# Remodelling an Antibody Surface against Acylphosphatase

The target is acylphosphatase from Blautia, possibly a single domain of the full sequence.

Target sequence: MLWKKLRERSWRGFQEINADGYGENDMGTKIRRGFSFWGRVQGVGFRYKMYYLAQKYNATGWVQNECNGSVTAQVQGEEVSIDMILQALFHDRYISIEQMDVKELPLVEDERKFSMRN

Starting antibody, heavy chain (HC) and light chain (LC), each numbered sequentially: VH: QVQLVQSGAEVKKPGASVKVSCKASGYSLRYSAINWVRQATGQGLEWMGGMVPVLIITGYAQKFQGRVTMTTNTAISTAYMELSSLRSEDTAVYYCVRYPLVKSSGGGGDYHVPWGQGTLVTVSS VL: QSVLTQPPSASGTPGQRVTISCSGSSSNIGSYDVSWYQQLPGTAPKLLIYSDNNRASGVPDRFSGSKSGTSASLAIGGLQSEDEADYYCAATQNKIIQEQVFGGGTRLTVL

Every structure and every binding outcome described here is computed; none is a laboratory measurement.

## HC V54W + HC V102D

In the baseline, HC V54 in CDR-H2 lies against target D83, and its backbone hydrogen-bonds to target Q87. HC V102 in CDR-H3 rests on target V102, K103 and E104. Looking at V54W + V102D, the predicted binding verdict is strongly unfavorable, so the baseline stands. W54 keeps the backbone bond but now meets target L86 and M100, while D102 sits near target D101. The pose shifts, and HC R30 loses its salt bridge to target E79. Repulsion between the two aspartates probably contributes, though tryptophan's bulk may matter too.

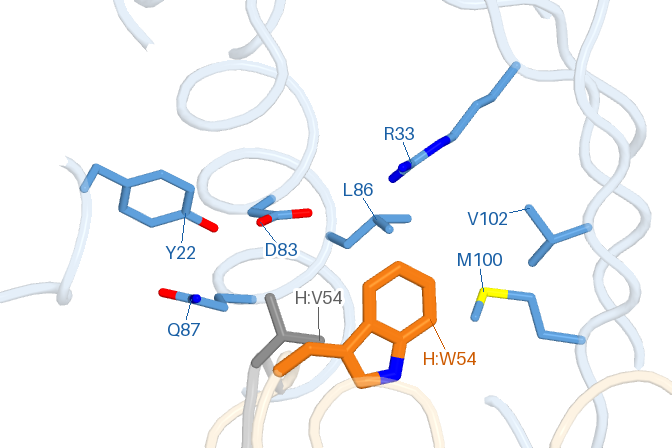
Close-up of HC V54W (old side chain gray, new one orange) with target residues Y22, R33, D83, L86, Q87, M100 and V102 in blue. In every panel, a dashed line is a polar contact in that particular model; some don't hold up in repeat predictions, and the text doesn't count them.

## HC V54M + HC S105K

HC V54 again starts against target D83, with its backbone bonded to Q87. HC S105, in CDR-H3, only grazes target K103. If this binder is edited by V54M + S105K, it is predicted to bind the target much less strongly, and the baseline is unchanged. The model finds no reliable placement for the mutant, so its contacts cannot be read. One plausible factor is the new lysine's positive charge near target K103.

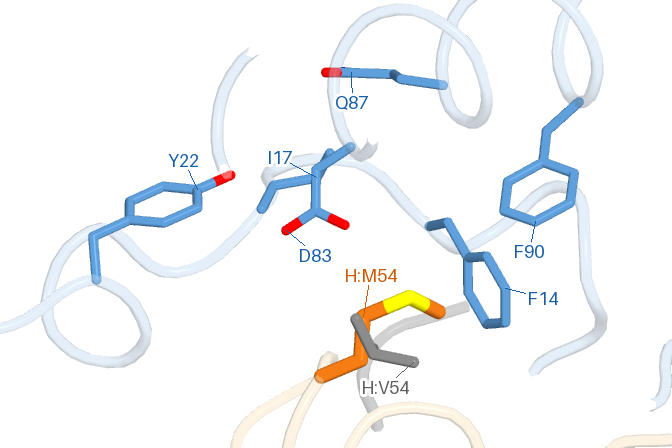
Close-up of HC V54M with target residues F14, I17, Y22, D83, Q87 and F90.

## HC L55F + HC I57V

Both residues belong to CDR-H2. HC L55 nestles against target L86 and F90, and HC I57 also touches F90. My guess, following the prediction, is that L55F + I57V weakens binding considerably; the baseline remains. F55 keeps both of its partners and adds target M100, while V57 still meets F90. Yet the pose shifts, HC L101 leaves target M100, and HC K103 loses its backbone pairing with target V102. The larger phenylalanine may gain local contact at CDR-H3's expense.

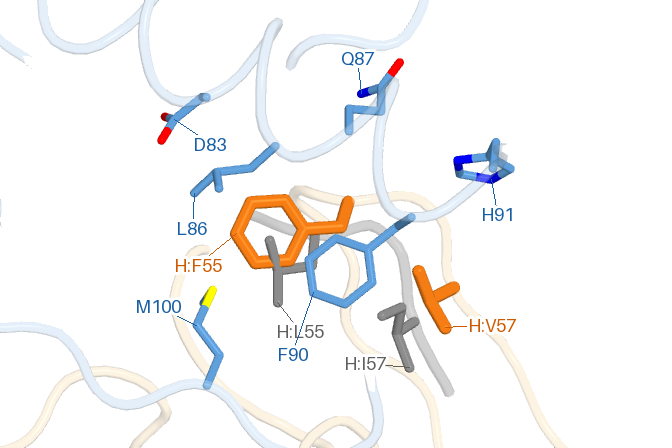
Close-up of HC L55F and I57V with target residues D83, L86, Q87, F90, H91 and M100.

## HC L55K + HC I57M

The same two positions change, starting from the same contacts: HC L55 on target L86 and F90, HC I57 on F90. Where L55K + I57M is made, this binder's predicted affinity slips badly, and the baseline is kept. No dependable arrangement emerges for the mutant. A likely contributor is lysine's charge, which suits a greasy contact with leucine and phenylalanine poorly.

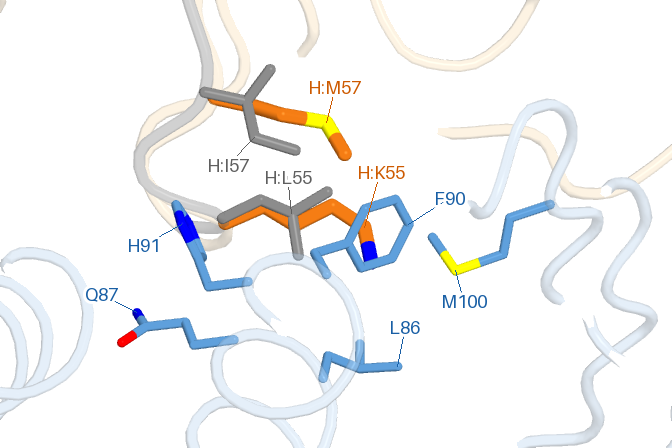
Close-up of HC L55K and I57M, laid onto the earlier design's pose, with target residues L86, Q87, F90, H91 and M100.

## HC L55R + HC I56Y

HC L55 begins against target L86 and F90. Its neighbor HC I56 covers target F14 and Q87, with its backbone hydrogen-bonded to H91. Looking at L55R + I56Y, the predicted binding verdict is strongly unfavorable, and the baseline carries on. The modelled complex is too uncertain to assign new contacts. Arginine brings charge to a hydrophobic site and tyrosine adds bulk beside it; either could be responsible.

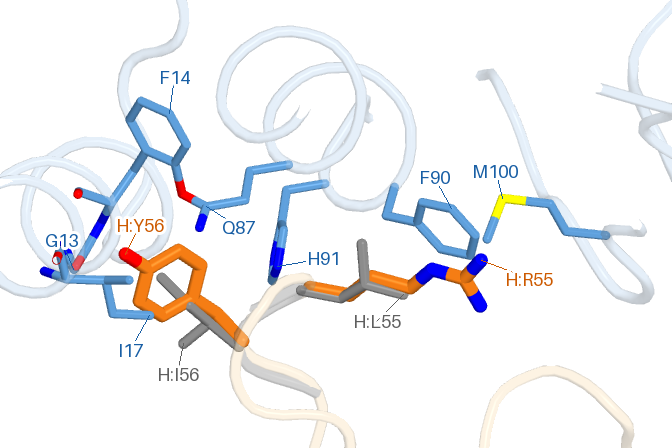
Close-up of HC L55R and I56Y, laid onto the earlier design's pose, with target residues G13, F14, I17, Q87, F90, H91 and M100.

## HC R30V + HC P53I + HC V54W + HC L101N

HC R30, in CDR-H1, forms salt bridges with target D26 and E79, touches Y22, and hydrogen-bonds through its side chain to the backbone of G21. HC P53 has no steady target contact, HC V54 has its D83 and Q87 contacts, and HC L101 in CDR-H3 meets target M100. If this binder is edited by all four changes, it is predicted to bind much less strongly; the baseline holds. The mutant has no trustworthy pose. Valine cannot replace arginine's charge, a probable part of the loss, but the four effects are inseparable.

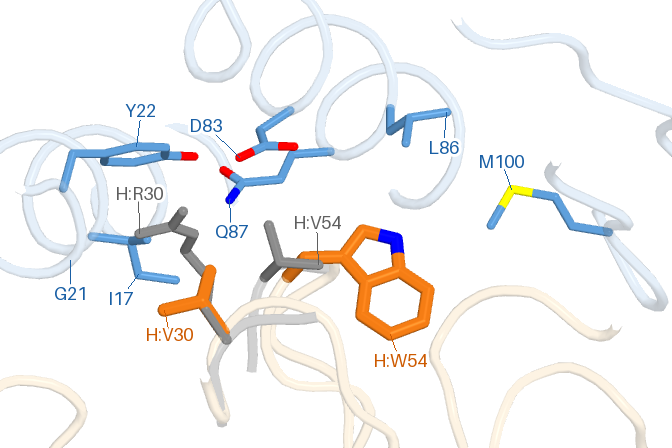
Close-up of HC R30V and V54W, laid onto the earlier design's pose, with target residues I17, G21, Y22, D83, L86, Q87 and M100.

## HC R30G + HC L55P

Here HC R30, with its salt bridges to target D26 and E79, changes alongside HC L55, which sits on target L86 and F90. My guess, again from the prediction, is that R30G + L55P weakens binding greatly, leaving the baseline in place. The model cannot settle the mutant's position. Glycine offers no side chain to engage the acidic residues, which may explain some of the damage.

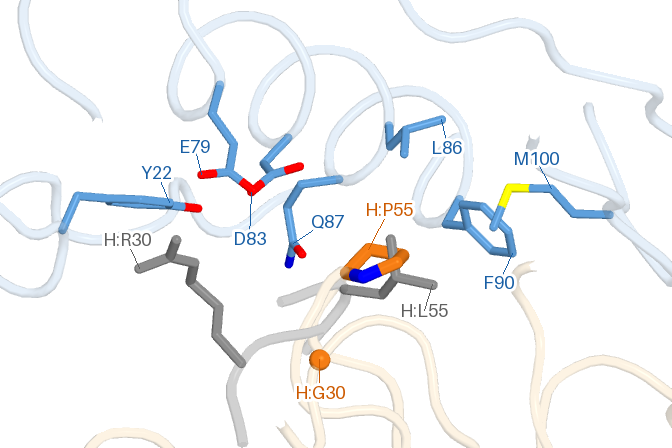
Close-up of HC R30G and L55P with target residues Y22, E79, D83, L86, Q87, F90 and M100.

## HC P53N + HC L55R + HC I57P + HC L101M

HC P53 makes no lasting target contact. HC L55 touches target L86 and F90, HC I57 touches F90, and HC L101 touches M100. Where these four changes are made, this binder's predicted affinity slips sharply, and the baseline persists. The mutant's interface is unresolved. Arginine's charge among hydrophobic partners is a reasonable suspect, but this combination cannot isolate it.

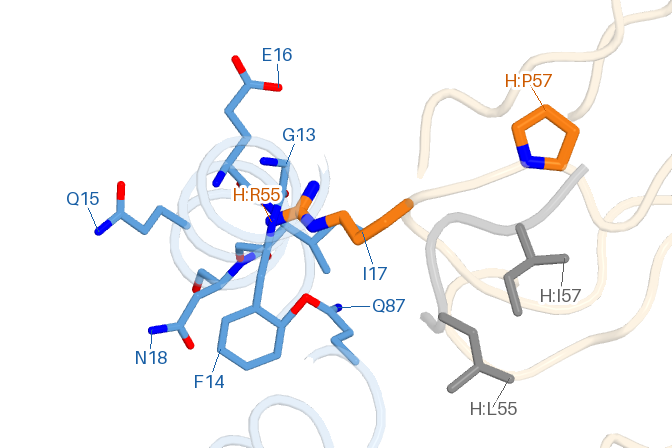
Close-up of HC L55R and I57P, laid onto the earlier design's pose, with target residues G13, F14, Q15, E16, I17, N18 and Q87.

## HC L29I + LC K95P

HC L29, in CDR-H1, has no steady target contact. LC K95, in CDR-L3, lies against target Q99. Looking at L29I + K95P, the predicted binding verdict is unfavorable, so the baseline is retained. I29 still makes no steady contact and P95 still touches Q99, although the pose shifts. These contacts do not explain the decline.

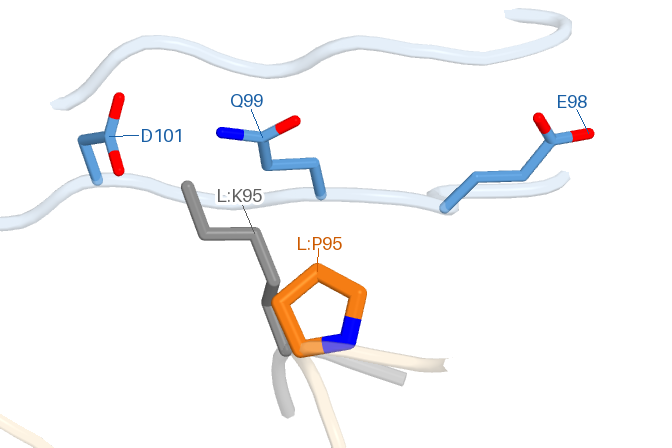
Close-up of LC K95P with target residues E98, Q99 and D101.

## HC Y31Q + HC I56N + HC I57S + HC K103W

HC Y31, in CDR-H1, touches target R33 and D83 and hydrogen-bonds to D83. HC I56 covers target F14 and Q87, with a backbone bond to H91; HC I57 meets F90; HC K103 pairs through its backbone with target V102. If this binder is edited by these four changes, it is predicted to bind far less strongly, and the baseline stays. Q31 hydrogen-bonds to target R33 and E79, and LC K95 gains a salt bridge to D101. But N56, S57 and W103 make only glancing contacts. Replacing two isoleucines with polar side chains probably costs hydrophobic contact.

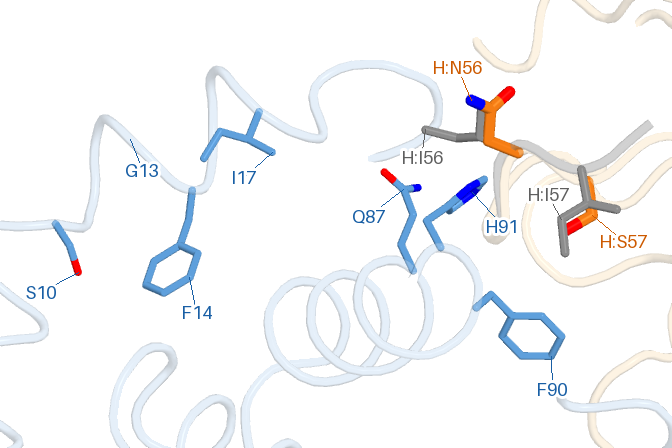
Close-up of HC I56N and I57S with target residues S10, G13, F14, I17, Q87, F90 and H91.

## HC Y31N + HC S105A

HC Y31 starts with its target R33 and D83 contacts, and HC S105 skims target K103. My guess, in line with the prediction, is that Y31N + S105A strengthens binding; this mutant becomes the baseline. N31 hydrogen-bonds to target E79, and A105 merely brushes E104. LC K95 exchanges its Q99 contact for a salt bridge to D101, LC I96 adds I97, and HC L101 loses M100. The new salt bridge may help offset the losses, but neither change can be credited alone.

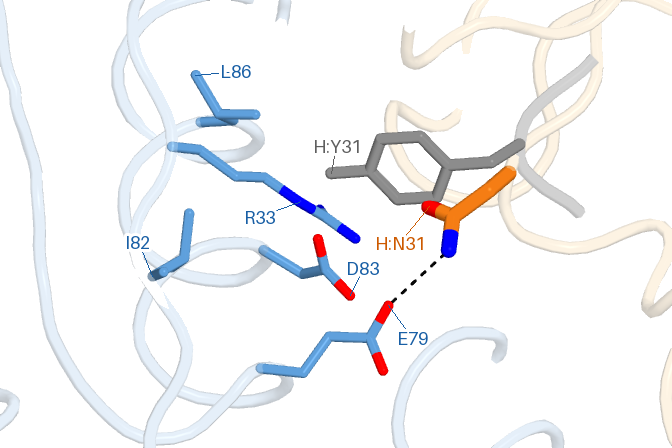
Close-up of HC Y31N with target residues R33, E79, I82, D83 and L86.

## HC R30K + HC V102W

In this baseline, HC R30 forms salt bridges with target D26, E79 and D83, touches G21 and Y22, and hydrogen-bonds to G21's backbone. HC V102 rests on target V102, K103 and E104. Where R30K + V102W is made, this binder's predicted affinity climbs, and both changes carry forward. K30 keeps the salt bridges to E79 and D83, while W102 meets target R33 and V102. HC L101 regains M100 and LC K95 regains Q99, though N31 loses its bond to E79. Tryptophan's large aromatic surface may suit this patch, but the pair is not separated.

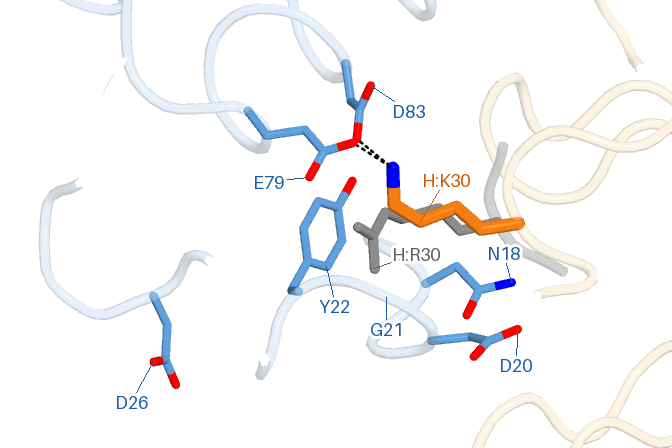
Close-up of HC R30K with target residues N18, D20, G21, Y22, D26, E79 and D83.

## HC W102M + LC I96V

HC W102 now covers target R33 and V102, and LC I96 in CDR-L3 touches target F90, E98 and Q99. Looking at W102M + I96V, the predicted binding verdict is strongly unfavorable, and the baseline is untouched. M102 reaches only target V102, V96 no longer touches E98, and HC K30 loses Y22. Two smaller side chains leaving less contact is the simplest explanation.

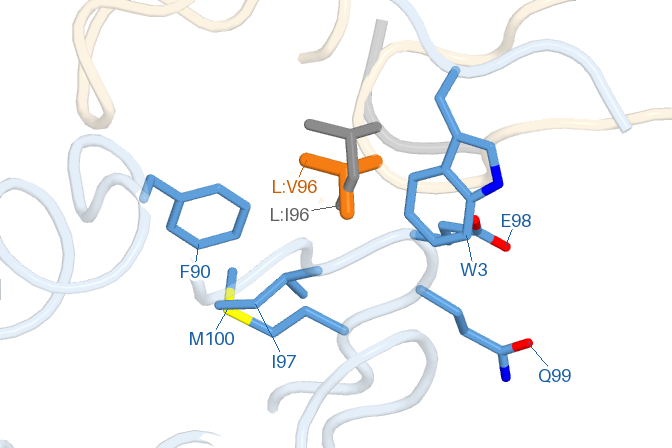
Close-up of LC I96V with target residues W3, F90, I97, E98, Q99 and M100.

## HC L29I + HC T58V + LC Y32K + LC A56P

None of these residues, spread over CDR-H1, CDR-H2, CDR-L1 and CDR-L2, holds a steady target contact in the baseline. If this binder is edited by all four changes, it is predicted to bind the target more strongly, and the mutant becomes the baseline. V58 now lies against target R9 and S10; the other three still make no steady contact. The pose shifts and HC I57 leaves F90. Valine's added contact may help, but the contributions remain unresolved.

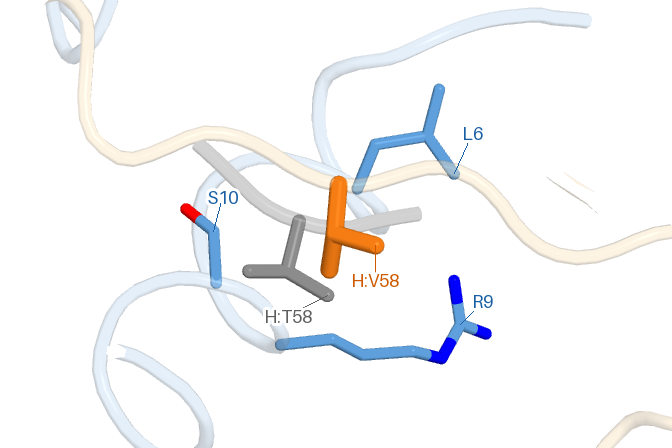
Close-up of HC T58V with target residues L6, R9 and S10.

## HC V58S + LC I96Q

HC V58 touches target R9 and S10, while LC I96 touches target F90, E98 and Q99. My guess, taken from the prediction, is that V58S + I96Q weakens binding severely; the baseline survives. S58 makes no steady contact. Q96 keeps F90, meets I97 and hydrogen-bonds through its side chain to I97's backbone. That added bond apparently does not compensate for the lost hydrophobic contact.

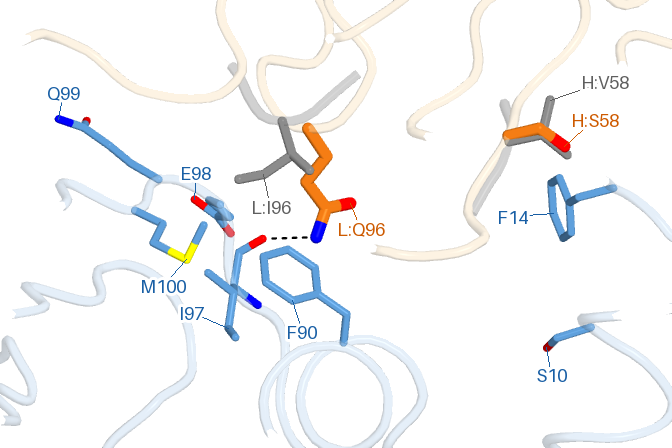
Close-up of HC V58S and LC I96Q with target residues S10, F14, F90, I97, E98, Q99 and M100.

## The final design

The overall best is the mutant completed by L29I + T58V + Y32K + A56P, which also carries Y31N, S105A, R30K and V102W. It is predicted to bind far more strongly than the starting antibody, with a confidently modelled interface.

Final antibody, HC and LC: VH: QVQLVQSGAEVKKPGASVKVSCKASGYSIKNSAINWVRQATGQGLEWMGGMVPVLIIVGYAQKFQGRVTMTTNTAISTAYMELSSLRSEDTAVYYCVRYPLWKSAGGGGDYHVPWGQGTLVTVSS VL: QSVLTQPPSASGTPGQRVTISCSGSSSNIGSKDVSWYQQLPGTAPKLLIYSDNNRPSGVPDRFSGSKSGTSASLAIGGLQSEDEADYYCAATQNKIIQEQVFGGGTRLTVL

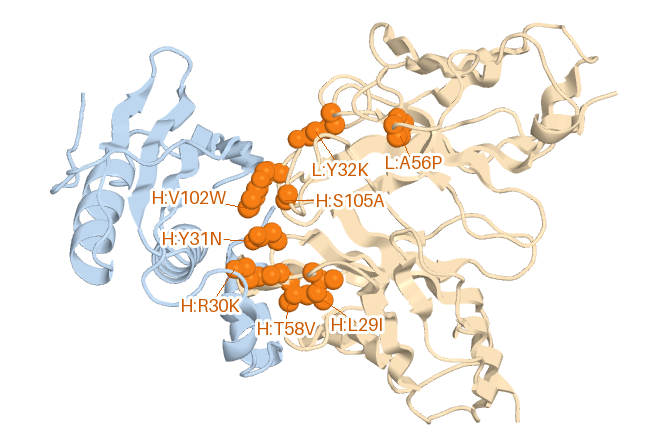
The whole final complex, with the target pale blue, the binder pale orange, and side chains that differ from the start shown as orange spheres.

## What this target wants from a binder

The predictions favor a positive side chain at HC 30, facing target E79 and D83. Arginine and lysine both appear in favorable designs; valine and glycine appear only in strongly unfavorable combinations.

CDR-H2 forms the hydrophobic center. The predictions favor keeping V54, L55, I56 and I57 against the surface around target F14, D83, L86, Q87, F90 and H91. Charge, proline or extra bulk at 55 is best avoided, as are polar replacements at 56 and 57, although every such test included other changes. Valine at 58 adds contact with target R9 and S10, and the serine mutant loses it.

In CDR-H3, leucine at 101 reaches target M100, and tryptophan at 102 covers target R33 and V102. Aspartate and methionine at 102 both accompany large predicted losses. On the light chain, K95 and I96 are worth preserving: I96 touches target F90, E98 and Q99, and neither valine nor glutamine there comes with a gain.

Asparagine at HC 31 and alanine at HC 105 belong to a favorable pair, but their separate value is unknown. The broader lesson is to match charge with opposite charge at the acidic edge, keep the center hydrophobic and well fitted, and treat a new contact as useful only if the rest of the interface holds.